# Editing a minibinder against a cyclophilin-like domain

The target is a cyclophilin-like domain-containing protein from Gammaproteobacteria, and the sequence here may be a single domain of it.

Target sequence: MKIIFDVDGQQIPATLEETPAGRAFADMLPLDLELIDFGGGVEKIADLPGSLPDETASKGVKPVAGDITYYAPWGNLAIFRKGFQHASGLVRLGQFDADFSAIDRSGPINITIESAD

The starting minibinder, 68 residues long: MYTLEMEQIGKKARLKIIGKDDNIAIAPSKDEEKPFVVHFPDGAKEYAKSFEEAVEIAEEYVEELNNQ

Here is the predicted structure of the unmutated complex.
Amino acid sequence: MKIIFDVDGQQIPATLEETPAGRAFADMLPLDLELIDFGGGVEKIADLPGSLPDETASKGVKPVAGDITYYAPWGNLAIFRKGFQHASGLVRLGQFDADFSAIDRSGPINITIESAD
Amino acid sequence: MYTLEMEQIGKKARLKIIGKDDNIAIAPSKDEEKPFVVHFPDGAKEYAKSFEEAVEIAEEYVEELNNQ
């Protein structure tokens, strides 16, 4: 499933996994979100308008830069700028397909996320 | 010896267990009497009546780890 992040007119492609969480996230689109910093610059986070399936949350994920995830305990989107330790509660949704430097920066960022198809 | 490092935003906190590759989470709950929930690494949950109590619960979890 292909999606697009738009940041001030810069479009960044990403691919969602074919999982219950990925499909449920795609079904929420389009979204207007404000990404804020968390973890001392490790991640950008935003609240989502609803919950995603979290069957795999107890397994957790060890994130890498460019991972697009859902943090089940908080019900939020978490985009990793850098790798982070393994964290129970994380569900991977997908990953950026291209350079994401427009998102990979400090400070609040207004974005839109749309289905690419 | 395990310790906790807390990163907080609003009524939410992620508590990194130093010495272990995992974390504890604190989040709001819908329960009117216990409006906070603590998420443990094994998927277990415990509800708390305040943010401060939720932090104490997390600290007690780590104390138990250190006593094993």

The target's site consists mostly of strands and loops. It includes the aromatic residues Phe38, Tyr71, Trp74 and Phe84, the acidic Glu43 and Asp47, Pro73, and a loop segment running from Gln85 to Ser88.

All structures and effects on binding described here are computed, not measured. Each step edits the incumbent, meaning the best binder design so far.

## Step 1: Arg14Asn

Would the Arg14Asn variant be preferred over the starting design for engaging the target? No, the starting design is predicted to bind better.

Arg14, on the binder's second strand, lies against target Phe38, Tyr71, Trp74 and Phe84 and forms a salt bridge with Glu43. With asparagine, no reliable bound arrangement emerges. A short, neutral side chain probably cannot reach across those rings or complement the acid.

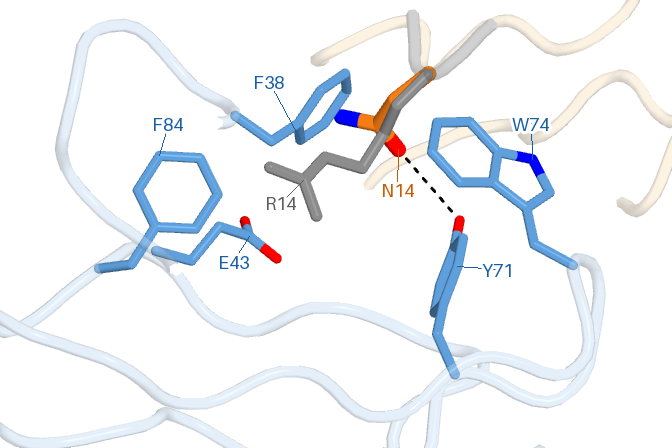
Arg14Asn, with the old side chain in gray, the new one in orange, and target Phe38, Glu43, Tyr71, Trp74 and Phe84 in blue. These views use one predicted model apiece and draw its polar contacts as dashes; the discussion ignores those that don't recur across predictions.

## Step 2: Asn23Thr

Would the Asn23Thr variant outcompete the incumbent for the target? Yes, it is predicted to, and the edit is carried forward.

On the binder's third strand, Asn23 hydrogen-bonds to target Tyr71 and the Ser88 backbone and touches Ala87. Threonine gives up those bonds and nestles against Phe84, Gln85 and Ala87. Binder Lys16 also gains contact with target Phe84, and binder Asp21 forms a salt bridge with target Lys62. Threonine's branched shape suits strands and may seat this one better against the target loop.

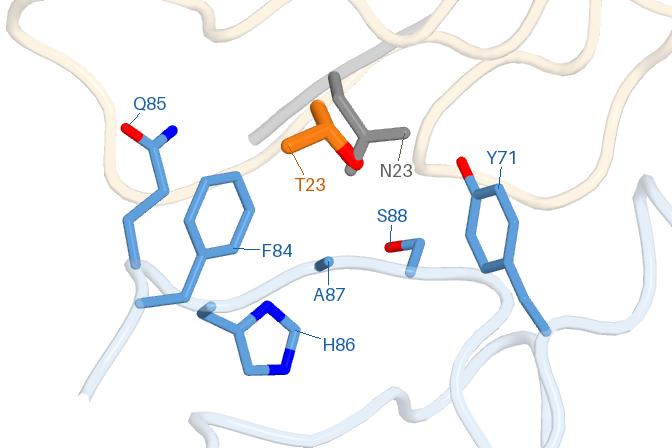
Asn23Thr beside target Tyr71 and the loop from Phe84 to Ser88.

## Step 3: Ala25Pro

Is it true or false that the Ala25Pro variant would outperform the incumbent? False, it is predicted to bind far worse.

Both residues at this third-strand position rest on target Tyr71 and Pro73, and binder Asp21 even gains contact with target Gln85, so the contacts do not explain the loss. Proline lacks a backbone amide hydrogen and restricts the chain, which may distort the strand.

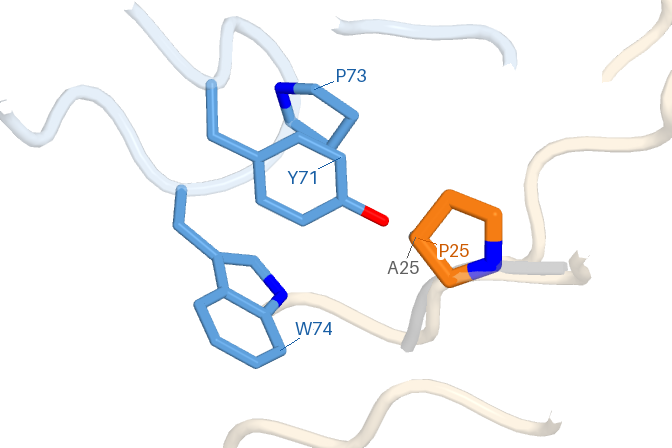
Ala25Pro with target Tyr71, Pro73 and Trp74.

## Step 4: Ala13Trp and Lys16Phe

Do Ala13Trp and Lys16Phe render the binder less effective? Yes, far less effective, by prediction.

On the incumbent's second strand, Ala13 only grazes target Trp74, while Lys16 lies along target Phe84 and Gln85. The variant cannot be placed on the target with confidence. Two bulky rings may crowd the strand, but this step cannot separate their effects.

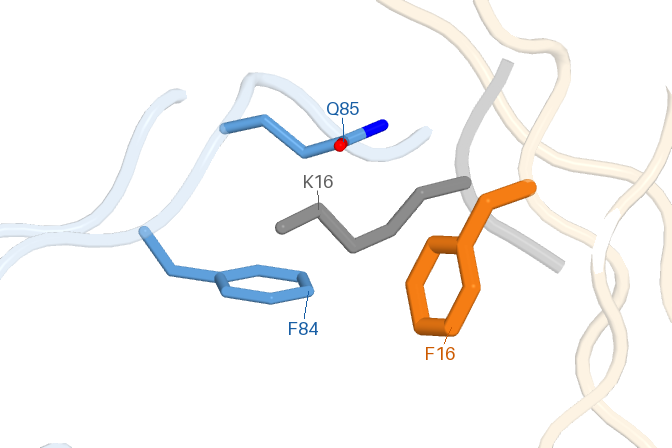
Lys16Phe with target Phe84 and Gln85.

## Step 5: Ala25Ile

Does Ala25Ile give a stronger binder, a weaker binder or no change? A much weaker binder is predicted.

Isoleucine keeps alanine's contacts with target Tyr71 and Pro73 and adds Trp74. The backbones of binder Ile17 and Lys20 gain hydrogen bonds to target Gln85, but binder Ile9 leaves target Trp74, and binder Asp22 loses its bonds to target Ser88. The extra bulk seems to shift the binder out of its fit.

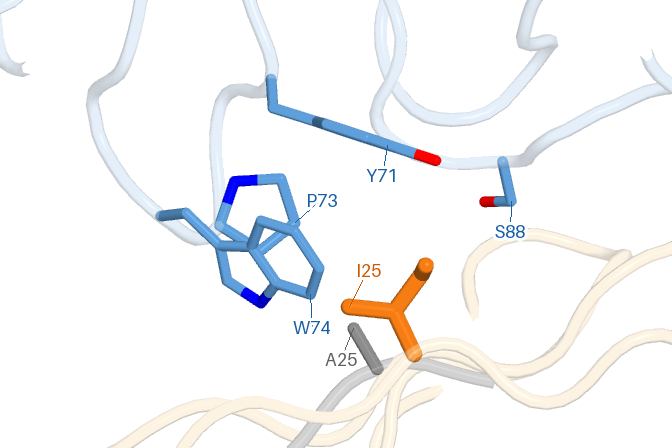
Ala25Ile with target Tyr71, Pro73, Trp74 and Ser88.

## Step 6: Ile9Leu

Is binding impaired by Ile9Leu? No, predicted binding is about the same, and the incumbent stays.

Ile9, on the binder's first strand, touches target Phe38 and Trp74, whereas leucine keeps only Phe38. A similarly sized hydrophobic residue apparently serves about as well.

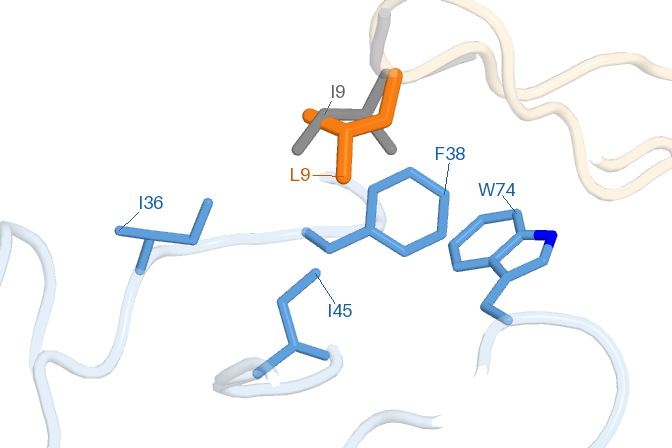
Ile9Leu with target Ile36, Phe38, Ile45 and Trp74.

## Step 7: Gln8Met and Arg14Glu

Would a variant with Gln8Met and Arg14Glu be preferred over the incumbent? No, the incumbent is predicted to bind far better.

Binder Gln8, on the first strand, only brushes target Phe38, while binder Arg14 spans the aromatic cluster and pairs with target Glu43. The variant yields no trustworthy complex. Repulsion between the new glutamate and Glu43 is a plausible cause, although neither edit is tested alone.

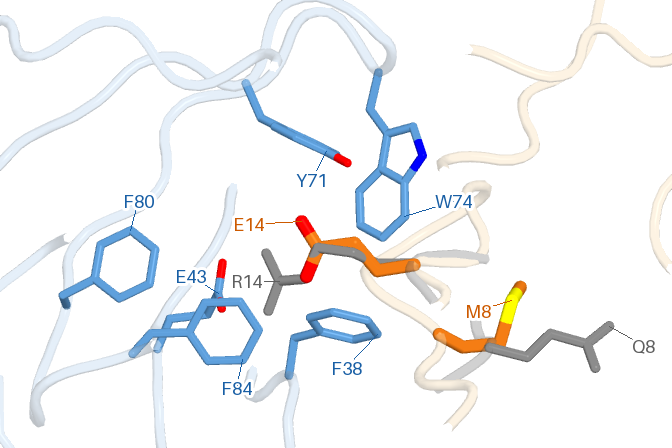
Arg14Glu and Gln8Met, laid onto the earlier design's pose, with target Phe38, Glu43, Tyr71, Trp74, Phe80 and Phe84.

## Step 8: Arg14Trp

Would the Arg14Trp variant outcompete the incumbent? No, it is expected to lose by a wide margin.

Tryptophan might seem a match for the target rings surrounding binder Arg14, yet the variant finds no dependable placement. Its rigid, neutral ring cannot replace the salt bridge to target Glu43, suggesting that this spot needs arginine's shape and charge.

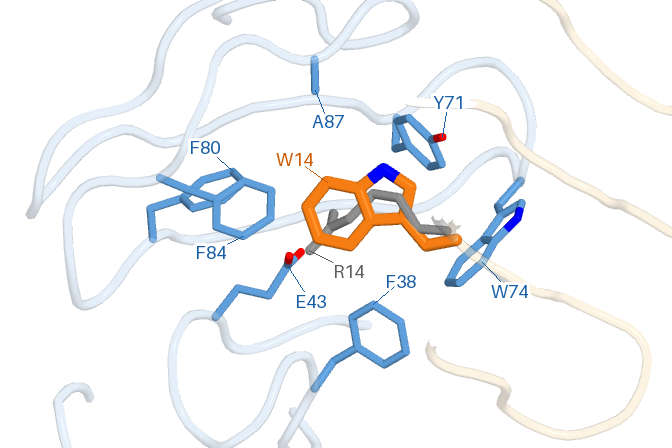
Arg14Trp among target residues including Phe38, Glu43, Tyr71, Trp74 and Phe84.

## Step 9: Asp22His

True or false: would the Asp22His variant outperform the incumbent? False, its computed binding is far poorer.

Asp22, on the binder's third strand, hydrogen-bonds to both the backbone and side chain of target Ser88. Histidine loses these bonds and keeps only the link from its own backbone to target Gln85. New bonds from binder Glu7 to the backbone of target Gly39 and Gly40 do not compensate. A compact carboxylate probably fits the donors on Ser88 better than a ring does.

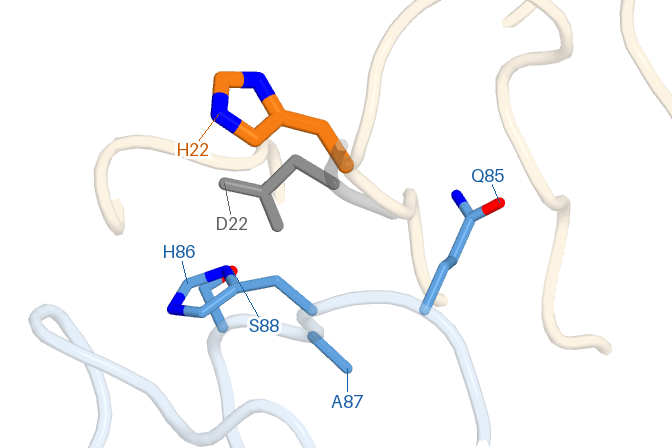
Asp22His with target Gln85, His86, Ala87 and Ser88.

## Step 10: Lys16Ser

Does Lys16Ser render the binder less effective? No, it is predicted to be more effective, and it becomes the incumbent.

Lysine on the binder's second strand leans on target Phe84 and Gln85. Serine replaces that packing with a hydrogen bond to Gln85, while binder Thr23 loses touch with target Phe84. A short polar group may suit the glutamine's amide while avoiding the cost of immobilizing a long side chain.

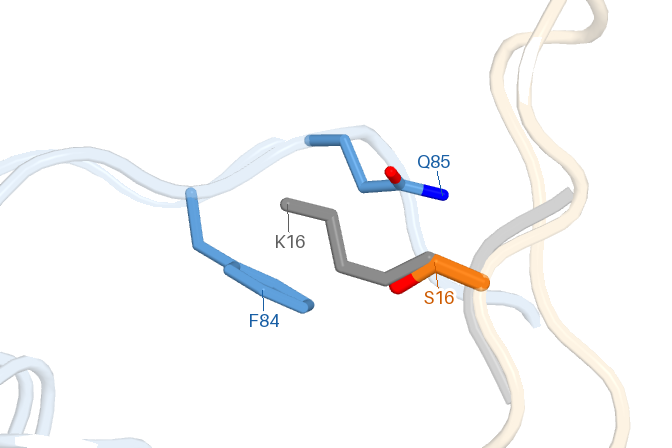
Lys16Ser with target Phe84 and Gln85.

## Step 11: Ser16Phe

Where does Ser16Phe belong: stronger binder, weaker binder or no change? Weaker binder, by a large predicted margin.

Phenylalanine restores packing against target Phe84 and Gln85 but sacrifices serine's hydrogen bond. Binder Thr23 loses contact with target Gln85, while binder Glu7 gains target Gly39. Position 16 appears to favor a small hydrogen-bonding residue over a larger contact surface.

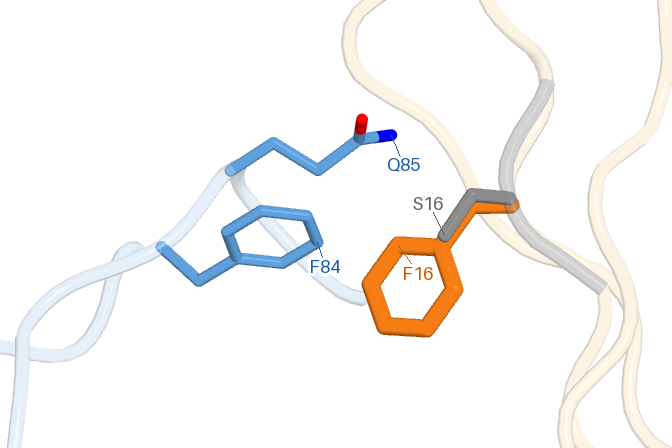
Ser16Phe with target Phe84 and Gln85.

## Step 12: Ala27Ser

Is binding impaired by Ala27Ser? Yes, it is predicted to be impaired.

Ala27, on the binder's third strand, just skims target Pro73 and Trp74. Serine adds a hydrogen bond to the Pro73 backbone, and binder Glu7 gains contact with target Gly39. These gains do not explain the decline; perhaps the new bond fails to repay the cost of stripping water from the hydroxyl.

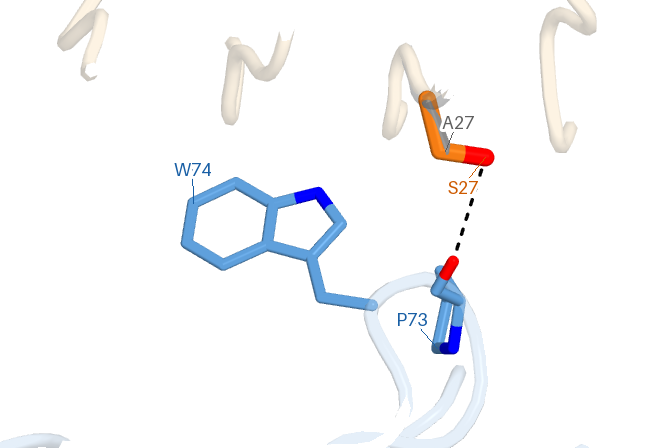
Ala27Ser with target Pro73 and Trp74.

## Step 13: Ala44Ser

Would the Ala44Ser variant be preferred over the incumbent? No, neither is predicted to bind appreciably better, so alanine stays.

Position 44 lies on the binder's fifth strand, where neither residue makes lasting contact with the target. That probably explains why the added hydroxyl matters little.

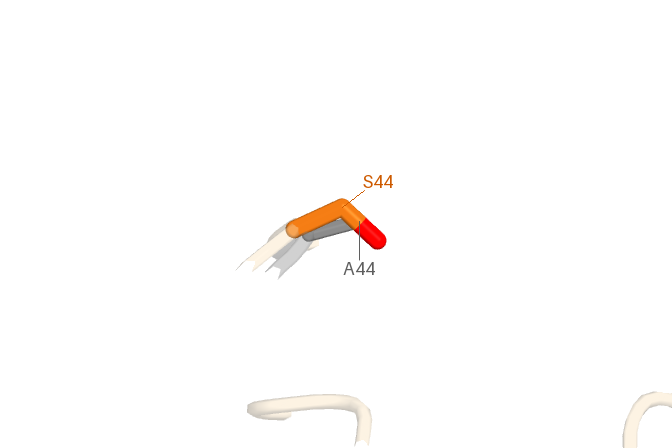
Ala44Ser, with no target residue close enough to be drawn.

## Step 14: Glu7Pro and Arg14Lys

Would a variant with Glu7Pro and Arg14Lys outcompete the incumbent? No, it is expected to lose heavily.

In the incumbent, first-strand Glu7 touches target Phe38, and Arg14 engages the target's aromatic cluster and Glu43. The variant has no convincing bound structure. Lysine keeps the charge but lacks arginine's flat guanidinium group, and proline may disrupt the strand. Either edit, or both, could be responsible.

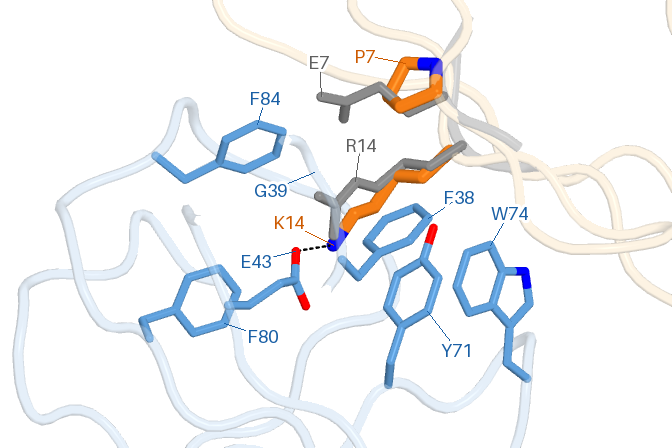
Arg14Lys and Glu7Pro with target residues including Phe38, Gly39, Glu43, Tyr71 and Trp74.

## Step 15: Ile9Leu

Is it true or false that Ile9Leu, now alongside Ser16, would outperform the incumbent? False, the prediction is roughly a tie, and isoleucine stays.

As in step 6, leucine holds on to target Phe38 and lets go of Trp74. Reaching Trp74 from this position again seems dispensable.

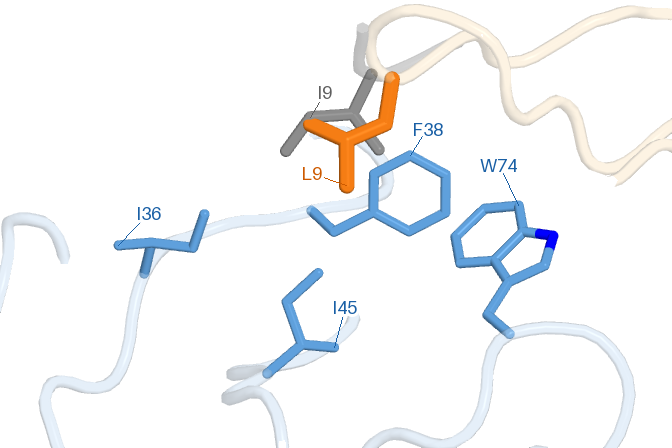
Ile9Leu beside target Ile36, Phe38, Ile45 and Trp74.

## Step 16: Lys20Tyr and Glu56Gln

Do Lys20Tyr and Glu56Gln render the binder less effective? No, it is modelled as more effective, and both edits are carried forward.

Lys20, in a binder loop, makes only glancing contact with target Gln85, and tyrosine has no persistent target partner. Position 56, in the binder's helix, has none before or after. Binder Glu7 gains contact with target Gly39, while binder Asp21 stops packing against target His86. These contacts do not readily explain the gain, and neither edit can be credited alone.

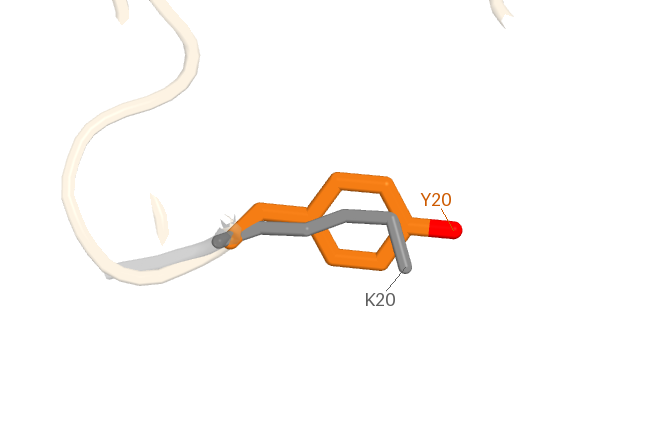
Lys20Tyr, with no target residue near enough to be drawn.

## Step 17: Ser16Lys and Pro41Gln

Do Ser16Lys and Pro41Gln make a stronger binder, a weaker binder or no difference? A far weaker binder, according to the prediction.

Lysine trades serine's hydrogen bond to target Gln85 for packing against Phe84 and Gln85. At binder loop position 41, both proline and glutamine scarcely reach target Ser88. The loss agrees with step 10, but removing proline may also loosen the loop.

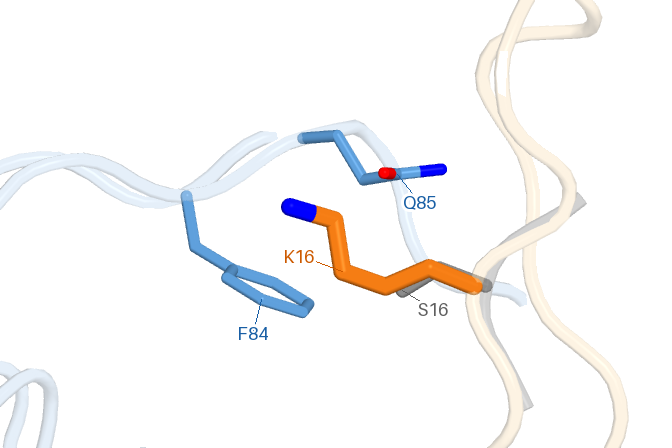
Ser16Lys with target Phe84 and Gln85.

## Step 18: Glu7Ser

Is binding impaired by Glu7Ser? No, predicted binding is roughly preserved, and the incumbent stays.

Glu7, on the binder's first strand, contacts target Phe38 and Gly39, while serine keeps only Phe38. Neither glutamate's charge nor its reach appears essential here.

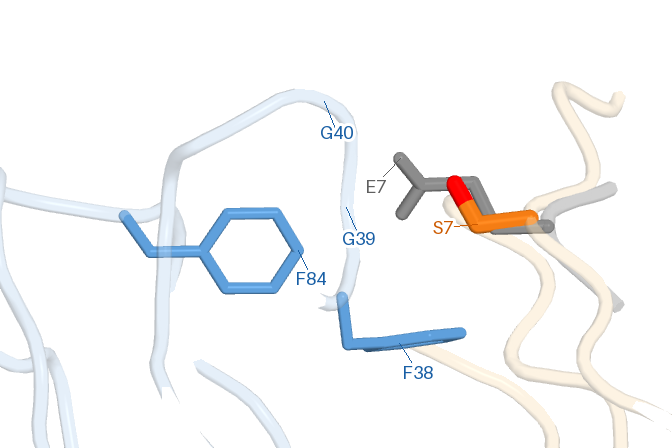
Glu7Ser with target Phe38, Gly39, Gly40 and Phe84.

## The final design

The best design is the one from step 16, carrying Lys16Ser, Lys20Tyr, Asn23Thr and Glu56Gln. It is predicted to bind far better than the starting design, and its interface is modelled with confidence.

Final sequence: MYTLEMEQIGKKARLSIIGYDDTIAIAPSKDEEKPFVVHFPDGAKEYAKSFEEAVQIAEEYVEELNNQ

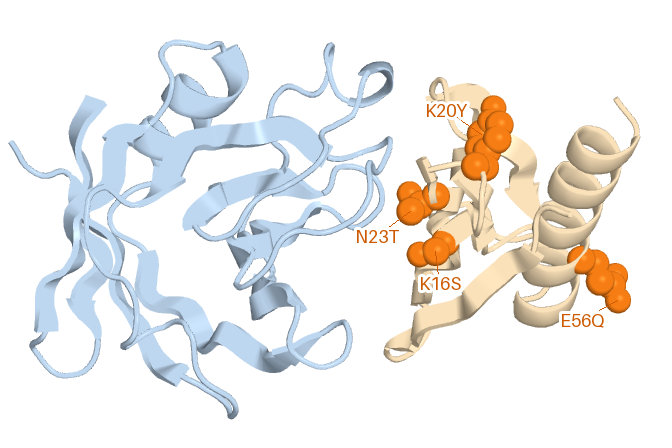
The whole final complex, with the target in pale blue, the binder in pale orange, and side chains that differ from the start as orange spheres.

## What does this target want from a binder?

The predictions favor arginine at binder position 14, lying among target Phe38, Tyr71, Trp74 and Phe84 and pairing with Glu43. Beside it, isoleucine or leucine at binder position 9 covers target Phe38, and position 7 accepts glutamate or serine.

Along the target loop from Gln85 to Ser88, they favor compact binder residues: Ser16 hydrogen-bonding to Gln85, Asp22 bonding to Ser88, and Thr23 fitting against Gln85 and Ala87. Near target Pro73, alanine is preferred at binder positions 25 and 27 over the alternatives tried. Binder Tyr20 and Gln56 are favored as a pair, for unclear reasons.

The modelled interface also includes binder residues that no step tests. Lys12 forms a salt bridge with target Asp47, Asp21 bonds to the target's His86 backbone, the Ile26 backbone bonds to target Trp74, and His39 rests on target Pro73.

In the binder, the predictions argue against replacing Arg14, placing large side chains at 16, or using histidine at 22, proline or isoleucine at 25, or serine at 27, even where the edit adds a contact.